Researcher: The target is large ribosomal subunit protein bL12 from Wigglesworthia glossinidia brevipalpis: MSINKQQILDAVSEMSVLEISELVSMMEKKFGVSSINNNNINVNKVDESVEEKSEFDVLLLEIGKNKISVIKSVRSALSLGLKESKDLIESELPITLKTGLNKKDAESLKKEIETSGARIELK

The starting antibody Fv, numbered sequentially along each chain, is: VH: EVQLVESGGGLVQPGGSLRLSCVASGFTFSDFNMNWVRQAPGKGLEWLSYINLSGSYTYYADSVKGRFTISRDNAKNSMYLQMNSLRAEDTAVYYCVRRGRPPSGGSSPKFQVSWGQGTLVTVSS VL: DIVMTQSPLSLPVTPGEPASISCRSSQSFLNNPVIRIDWYLQKPGQSPQLLIYLVSKRASGVPDRFSGSGSGTDFTLKISRVEAEDVGVYYCMQINLARTFGQGTRLEIK

Co-folded model of the target and the binder:
Amino acid sequence: MSINKQQILDAVSEMSVLEISELVSMMEKKFGVSSINNNNINVNKVDESVEEKSEFDVLLLEIGKNKISVIKSVRSALSLGLKESKDLIESELPITLKTGLNKKDAESLKKEIETSGARIELK
Amino acid sequence: EVQLVESGGGLVQPGGSLRLSCVASGFTFSDFNMNWVRQAPGKGLEWLSYINLSGSYTYYADSVKGRFTISRDNAKNSMYLQMNSLRAEDTAVYYCVRRGRPPSGGSSPKFQVSWGQGTLVTVSS
Amino acid sequence: DIVMTQSPLSLPVTPGEPASISCRSSQSFLNNPVIRIDWYLQKPGQSPQLLIYLVSKRASGVPDRFSGSGSGTDFTLKISRVEAEDVGVYYCMQINLARTFGQGTRLEIK
């Protein structure tokens, strides 16, 4: 069953401002556009006693069974040469792939590398 | 010239605490995972802990988990081992160890391992 | 944790003769695409030094009389011709998320 425009409008009309902001973020991600002003509703000021981590390291903890697949994924994701990627994968565990990424970029990198069968942890 | 210099060892009573330091020079400290390894007198090597290049990931041997805490300060080229609830069996020479390759920057430097001279910790009443 | 068991624990060798040191893991690395086994030498009164990494690769400055090999559970360090400067205790080490050393092999000139 498809959802028409009126059904979408009705659902959005019942959402809180916070929920609409989240929906806008999801739509921006899905359609590749930027929103106008993300921060003027200061829900985070109400909850400022709770602090979320804003920067992440992307760590490779297990290579998986397919070394070549992991090398290719790391090479592509980090824009490294073949030799540099191989040397990185043969280095000491845990392998730090990137430091200081925001959550969105860290999760994207994790997803990209894990398609090779490697195990990634964000810290 | 790569140098790793441990300090902070000494005599401590059982149940006491010590903090070991390792000061690094001659390489880019923030490019390497760092390790603590110990050697009891007349005994073999025992790996204790490592910390990744940024300090975001740590791992401990079961023998010290919950009692020892590894940390690093890359601005000071230093790594630390906070040792609490010390026991007689913790008596050893403690080594700071650099192992690995630096992260890629287009060049692939050789795999490198360096050990400090060690610092003696004696736990005795 | 993976236990690394070395044999022999004591190895007296005549200078100029070959030596072989075995290191056996409690867990197989047969299905691991990257096997991280180091060999270290601790000379009397010194800190350990790396000889071999990644099972078989010689560290910089290590003479070619040292070689490493192995797969699965069995790893070997060979010295083709023992020299007086080779005296000391040899350790294997596996590098996983945890690291573990073998118990050491004391090589002595007889």

Modeller: All structures and changes in binding here are computed predictions, with no measurement to confirm them.

Researcher: What happens with heavy-chain Y50L and light-chain N31E?

Modeller: The pair is computed to be favorable and becomes the parent. In CDR-H2, Leu50 rests against target Pro94, as tyrosine did. In CDR-L1, Asn31 only grazed target Lys65, whereas Glu31 forms a salt bridge with it. That charge pairing may help, but the two effects cannot be separated.

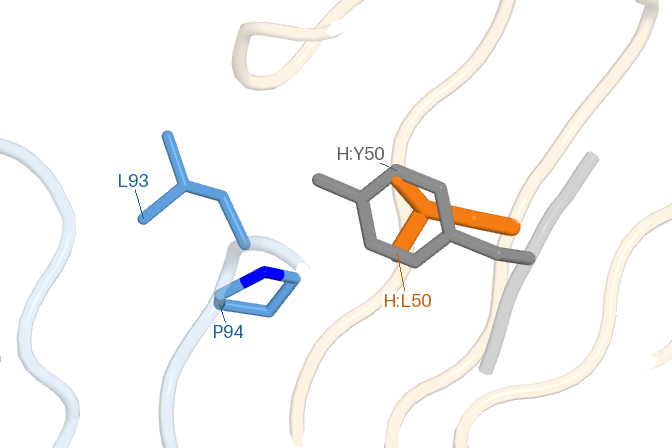
Heavy-chain Y50L near target Leu93 and Pro94, with the old side chain gray, the new one orange and target residues blue. In every panel, a dashed line is a polar contact in that particular model; the text counts only contacts that most of the models share.

Researcher: And light-chain R99Y, in CDR-L3?

Modeller: It is computed to be neutral, so the parent stays. Arginine forms a salt bridge with target Glu92 and a hydrogen bond to the Leu93 backbone, while tyrosine only brushes Glu92. The contacts don't explain why the loss costs so little.

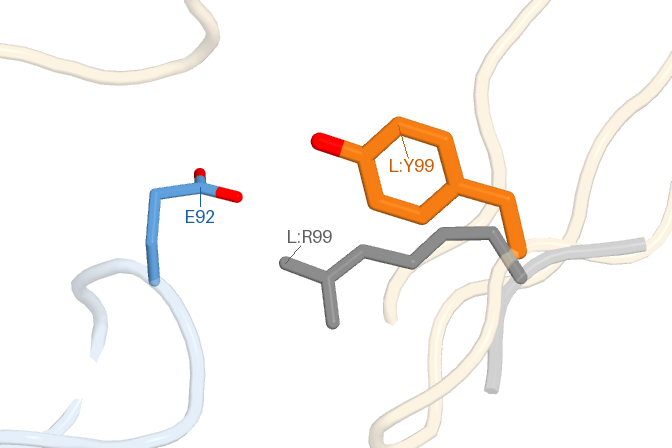
Light-chain R99Y near target Glu92, with the parent overlaid on the new pose.

Researcher: What about light-chain P33W with R36Y, both in CDR-L1?

Modeller: This mutant is computed to be strongly unfavorable. Pro33 lies against target Gly64, Lys65 and Lys67, but tryptophan keeps only Lys67. Tyr36 leans on target Glu90, giving up arginine's hydrogen bonds to the Ile89 and Ser91 backbone. The pose shifts, and light-chain Leu97 leaves target Leu93. Added bulk or lost backbone anchoring could be responsible.

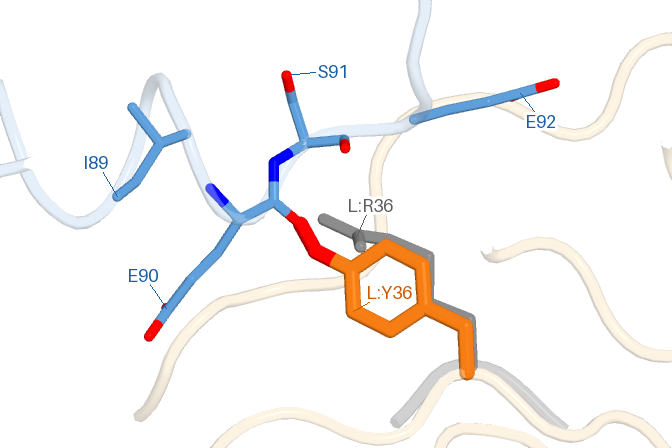
Light-chain R36Y near target Ile89, Glu90, Ser91 and Glu92, with the parent overlaid on the new pose.

Researcher: How does light-chain L97P fare?

Modeller: It is computed to be unfavorable. From CDR-L3, leucine covers target Leu61, Leu93 and Pro94, and proline retains just Leu93. The shorter side chain probably leaves part of this hydrophobic patch exposed.

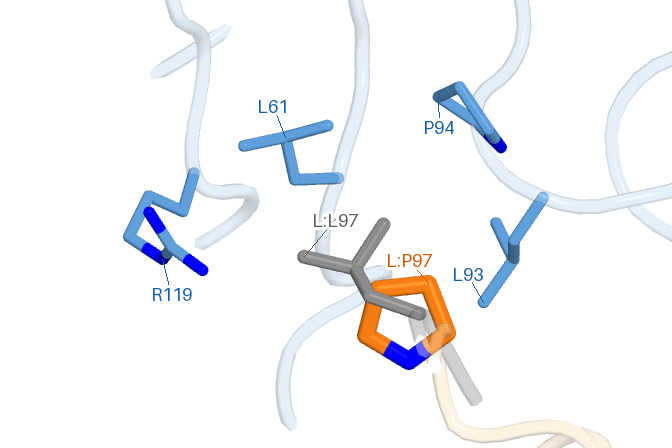
Light-chain L97P near target Leu61, Leu93, Pro94 and Arg119.

Researcher: Suppose we combine heavy-chain N35S and S54Y.

Modeller: Together they are computed to be highly unfavorable. In CDR-H1, Ser35 loses asparagine's hydrogen bond to target Glu92. In CDR-H2, Tyr54 trades serine's hydrogen bond to target Asp57 for contact with Thr96 and Thr99, and heavy-chain Ser56 also leaves Asp57. The new packing apparently fails to repay the lost polar contacts.

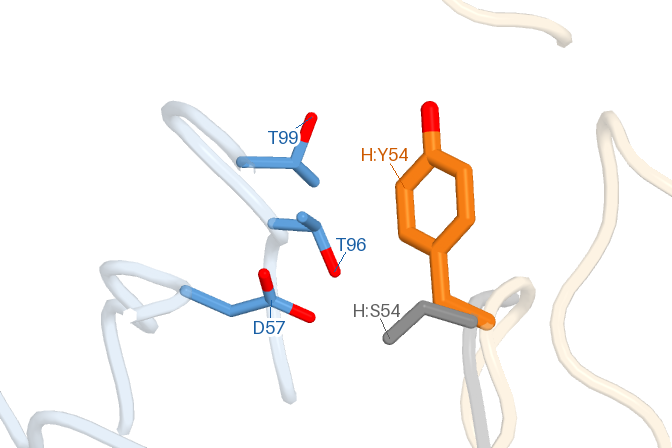
Heavy-chain S54Y near target Asp57, Thr96 and Thr99.

Researcher: What does heavy-chain L50R do?

Modeller: This substitution is computed to be very unfavorable. Arginine still touches target Pro94 and adds a hydrogen bond to the Leu93 backbone, while light-chain Arg36 gains one to the Glu90 backbone. However, heavy-chain Asn33 and Asn52 lose their bonds to the target's Pro94 backbone and Thr96, and heavy-chain Tyr57 leaves target Lys123. A long, charged side chain here seems to unsettle its neighbors.

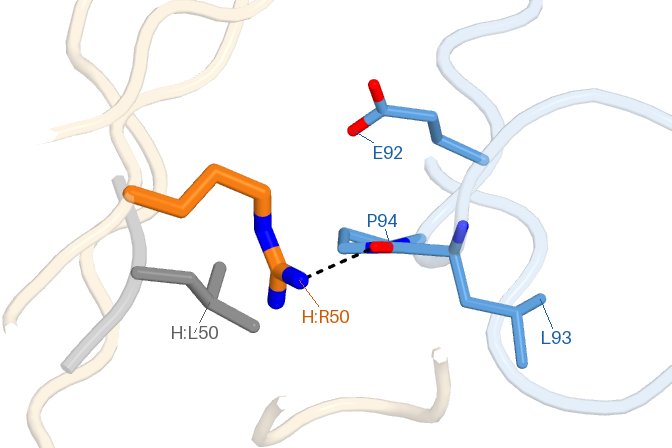
Heavy-chain L50R near target Glu92, Leu93 and Pro94.

Researcher: What of heavy-chain N52T and S108R with light-chain L54D and I95F?

Modeller: The set is computed to be strongly unfavorable, and no reliable complex emerges. In the parent, heavy-chain Asn52 hydrogen-bonds to target Thr96. Ser108 in CDR-H3, Leu54 in CDR-L2 and Ile95 in CDR-L3 skim target Lys83, Glu90 and Glu92, respectively. Arginine near lysine and aspartate near glutamate could both cause repulsion.

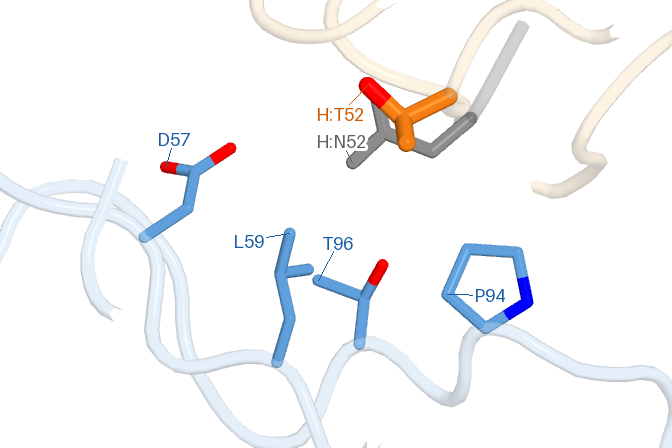
Heavy-chain N52T overlaid on the parent's pose, near target Asp57, Leu59, Pro94 and Thr96.

Researcher: And heavy-chain R101N, in CDR-H3?

Modeller: That change is computed to be favorable, and it is carried forward. Arginine forms a salt bridge with Asp87 on a target helix, whereas asparagine makes no consistent contact. The contacts alone don't account for the gain.

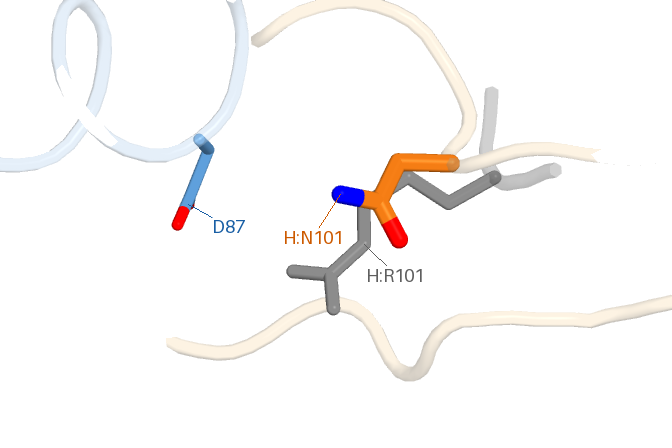
Heavy-chain R101N near target Asp87.

Researcher: How about heavy-chain N33D and S108T with light-chain E31L and K57L?

Modeller: This combination is computed to be highly unfavorable, leaving the pose uncertain. Heavy-chain Asn33, in CDR-H1, hydrogen-bonds to the target's Pro94 backbone, and aspartate lacks its amide donor. The light-chain leucines cannot reproduce the salt bridges from Glu31 to target Lys65 and from Lys57, in CDR-L2, to target Glu90. Heavy-chain Ser108 has no stable contact to lose. No single cause can be picked out.

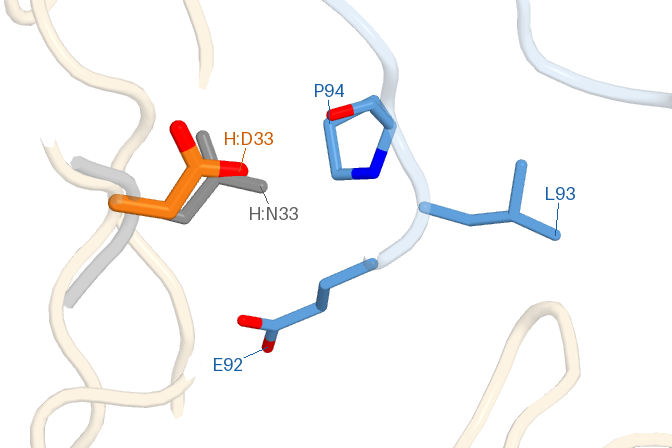
Heavy-chain N33D overlaid on the parent's pose, near target Glu92, Leu93 and Pro94.

Researcher: What comes of heavy-chain S54M, R99D and S107N with light-chain L54S?

Modeller: The mutant is computed to be very unfavorable, with no dependable pose. Methionine cannot replace heavy-chain Ser54's hydrogen bond to target Asp57, and serine shrinks the light-chain leucine resting on target Glu90. In CDR-H3, Ser107 makes no lasting contact, but Arg99 lies against target Glu92, which might repel an aspartate.

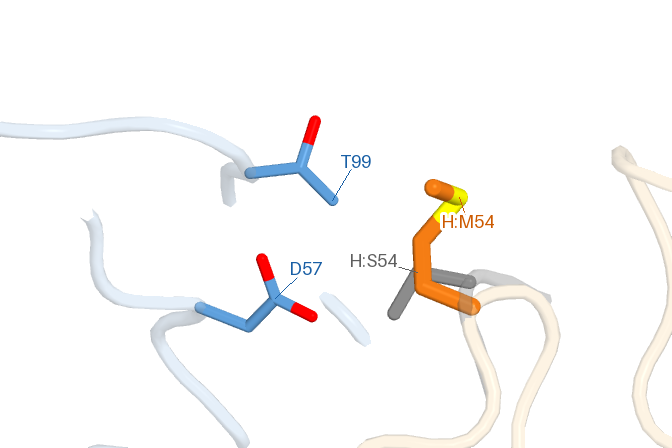
Heavy-chain S54M near target Asp57 and Thr99.

Researcher: And heavy-chain L53G and S107G with light-chain P33Q and I95R?

Modeller: These are computed to be favorable together, giving a new parent. Light-chain Arg95 forms a salt bridge with target Glu92, which isoleucine hardly reached. Light-chain Gln33 keeps only Lys65 of proline's contacts with target residues 63 to 67. Heavy-chain Gly53, in CDR-H2, gives up leucine's contact with target Thr96, and Gly107 now grazes Lys83.

Elsewhere, heavy-chain Asn33 gains a bond to the target's Leu93 backbone and packing against Pro94, and Tyr57 reaches target Glu121. Heavy-chain Asn35, Asn52 and Ser54 lose their hydrogen bonds. The new salt bridge is a plausible contributor, though it is never tested alone.

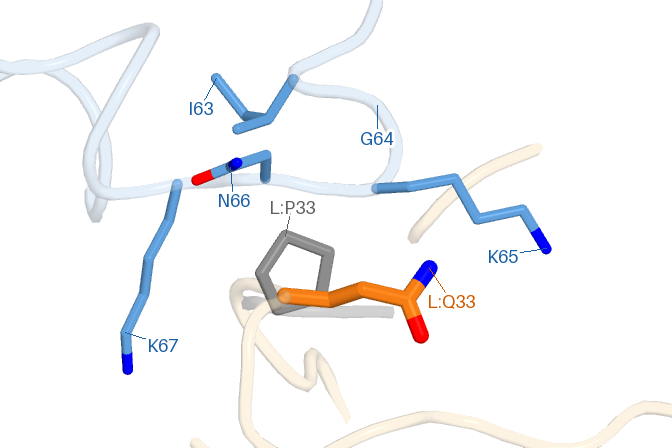
Light-chain P33Q near target Ile63, Gly64, Lys65, Asn66 and Lys67.

Researcher: What about heavy-chain L50Y, Y57H and N101R with light-chain L97Y?

Modeller: The result is computed to be strongly unfavorable, without a trustworthy pose. Two substitutions restore starting residues, replacing heavy-chain Leu50 against target Pro94 and Asn101, which now touches target Ser91 and bonds to the Glu92 backbone. In CDR-H2, Tyr57 spans target Leu59, Leu61, Pro94 and Glu121, a largely hydrophobic surface that histidine may cover poorly. Light-chain Leu97 by now only skims target Glu62.

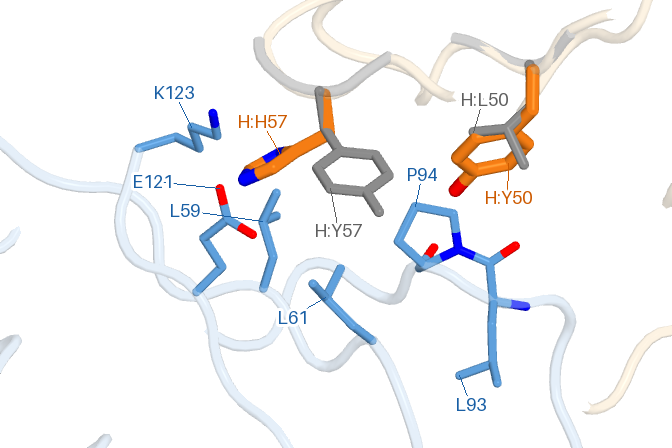
Heavy-chain Y57H and L50Y overlaid on the parent's pose, near target Leu59, Leu61, Leu93, Pro94, Glu121 and Lys123.

Researcher: How do heavy-chain F111Y and light-chain Q33E compare?

Modeller: The pair is computed to be about neutral and is not kept. In CDR-H3, Tyr111 preserves phenylalanine's packing against target Glu92 and adds a hydrogen bond, but heavy-chain Arg99 loses its salt bridge there. Light-chain Glu33 merely brushes target Gly64, Lys65 and Lys67. Light-chain Leu30 gains contact with Lys65 as Asn32 loses its bond to that residue's backbone. The exchanges may simply cancel.

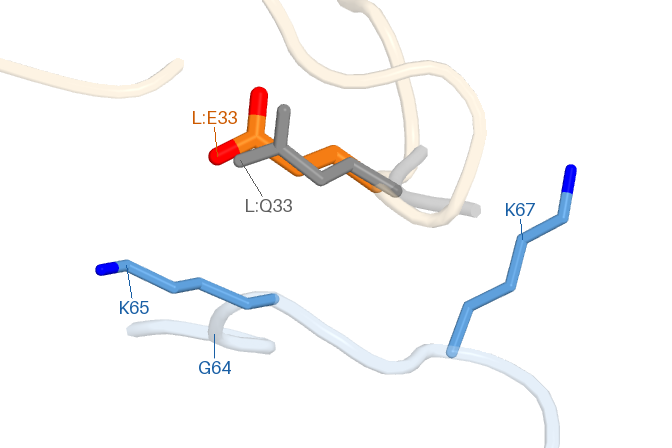
Light-chain Q33E near target Gly64, Lys65 and Lys67.

Researcher: And heavy-chain S56Y, G100N and P109I with light-chain E31L?

Modeller: This mutant is computed to be highly unfavorable, and its pose is unresolved. Ser56 in CDR-H2 sits against target Lys123. In CDR-H3, Gly100 skims target Glu92 and Pro109 rests on Asp87, while light-chain Glu31 now only grazes Lys67. Replacing glycine and proline could reshape CDR-H3, but that is conjecture.

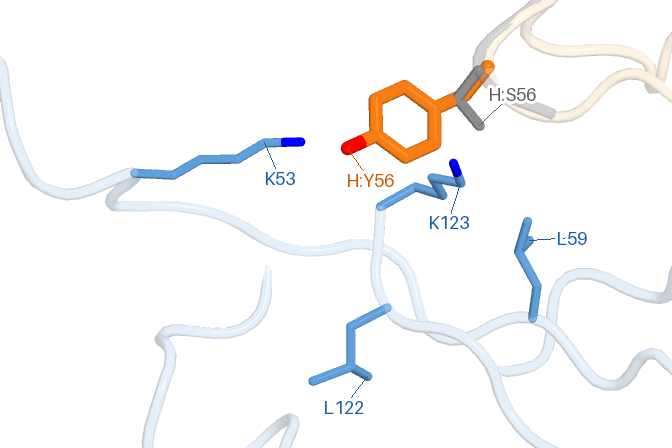
Heavy-chain S56Y overlaid on the parent's pose, near target Lys53, Leu59, Leu122 and Lys123.

Researcher: Which design is best overall?

Modeller: It carries heavy-chain Y50L, L53G, R101N and S107G with light-chain N31E, P33Q and I95R. It is computed to be far more favorable than the start, with a confidently predicted interface: VH: EVQLVESGGGLVQPGGSLRLSCVASGFTFSDFNMNWVRQAPGKGLEWLSLINGSGSYTYYADSVKGRFTISRDNAKNSMYLQMNSLRAEDTAVYYCVRRGNPPSGGGSPKFQVSWGQGTLVTVSS VL: DIVMTQSPLSLPVTPGEPASISCRSSQSFLENQVIRIDWYLQKPGQSPQLLIYLVSKRASGVPDRFSGSGSGTDFTLKISRVEAEDVGVYYCMQRNLARTFGQGTRLEIK

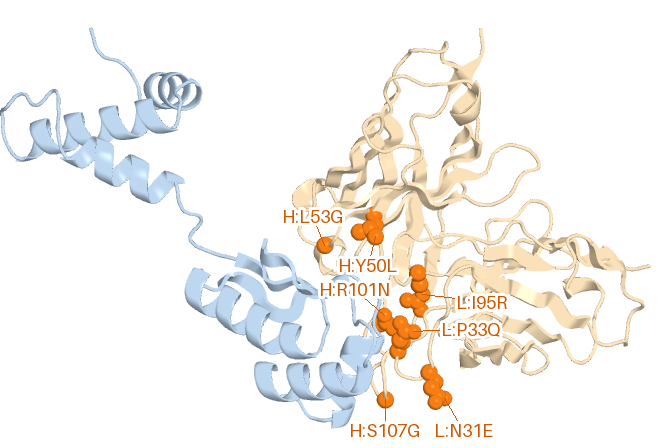
The final complex, with the target pale blue, the binder pale orange and side chains that differ from the start as orange spheres.

Researcher: What does this target want from a binder?

Modeller: The predictions favor a grip centered on target residues 89 to 94. Positive side chains meet its glutamates: heavy-chain Arg99 and light-chain Arg95 and Arg99 at Glu92, and light-chain Lys57 at Glu90. Hydrogen-bonding side chains at light-chain Arg36 and heavy-chain Asn33 and Asn101 hold its backbone. Heavy-chain Leu50 and Tyr57 supply hydrophobic cover for target Pro94, with Tyr57 extending over Leu59 and Leu61. CDR-L1 holds the target around Lys65 and Lys67.

Not every salt bridge is predicted to pay, since light-chain Arg99 could be replaced with little change, and asparagine is preferred to arginine at heavy-chain 101. The predictions argue against arginine at heavy-chain 50 and proline at light-chain 97. More tentatively, because these changes came in groups, they discourage aromatics at light-chain 33 and 36, large residues at heavy-chain 54, and acidic side chains facing target Glu90 or Glu92.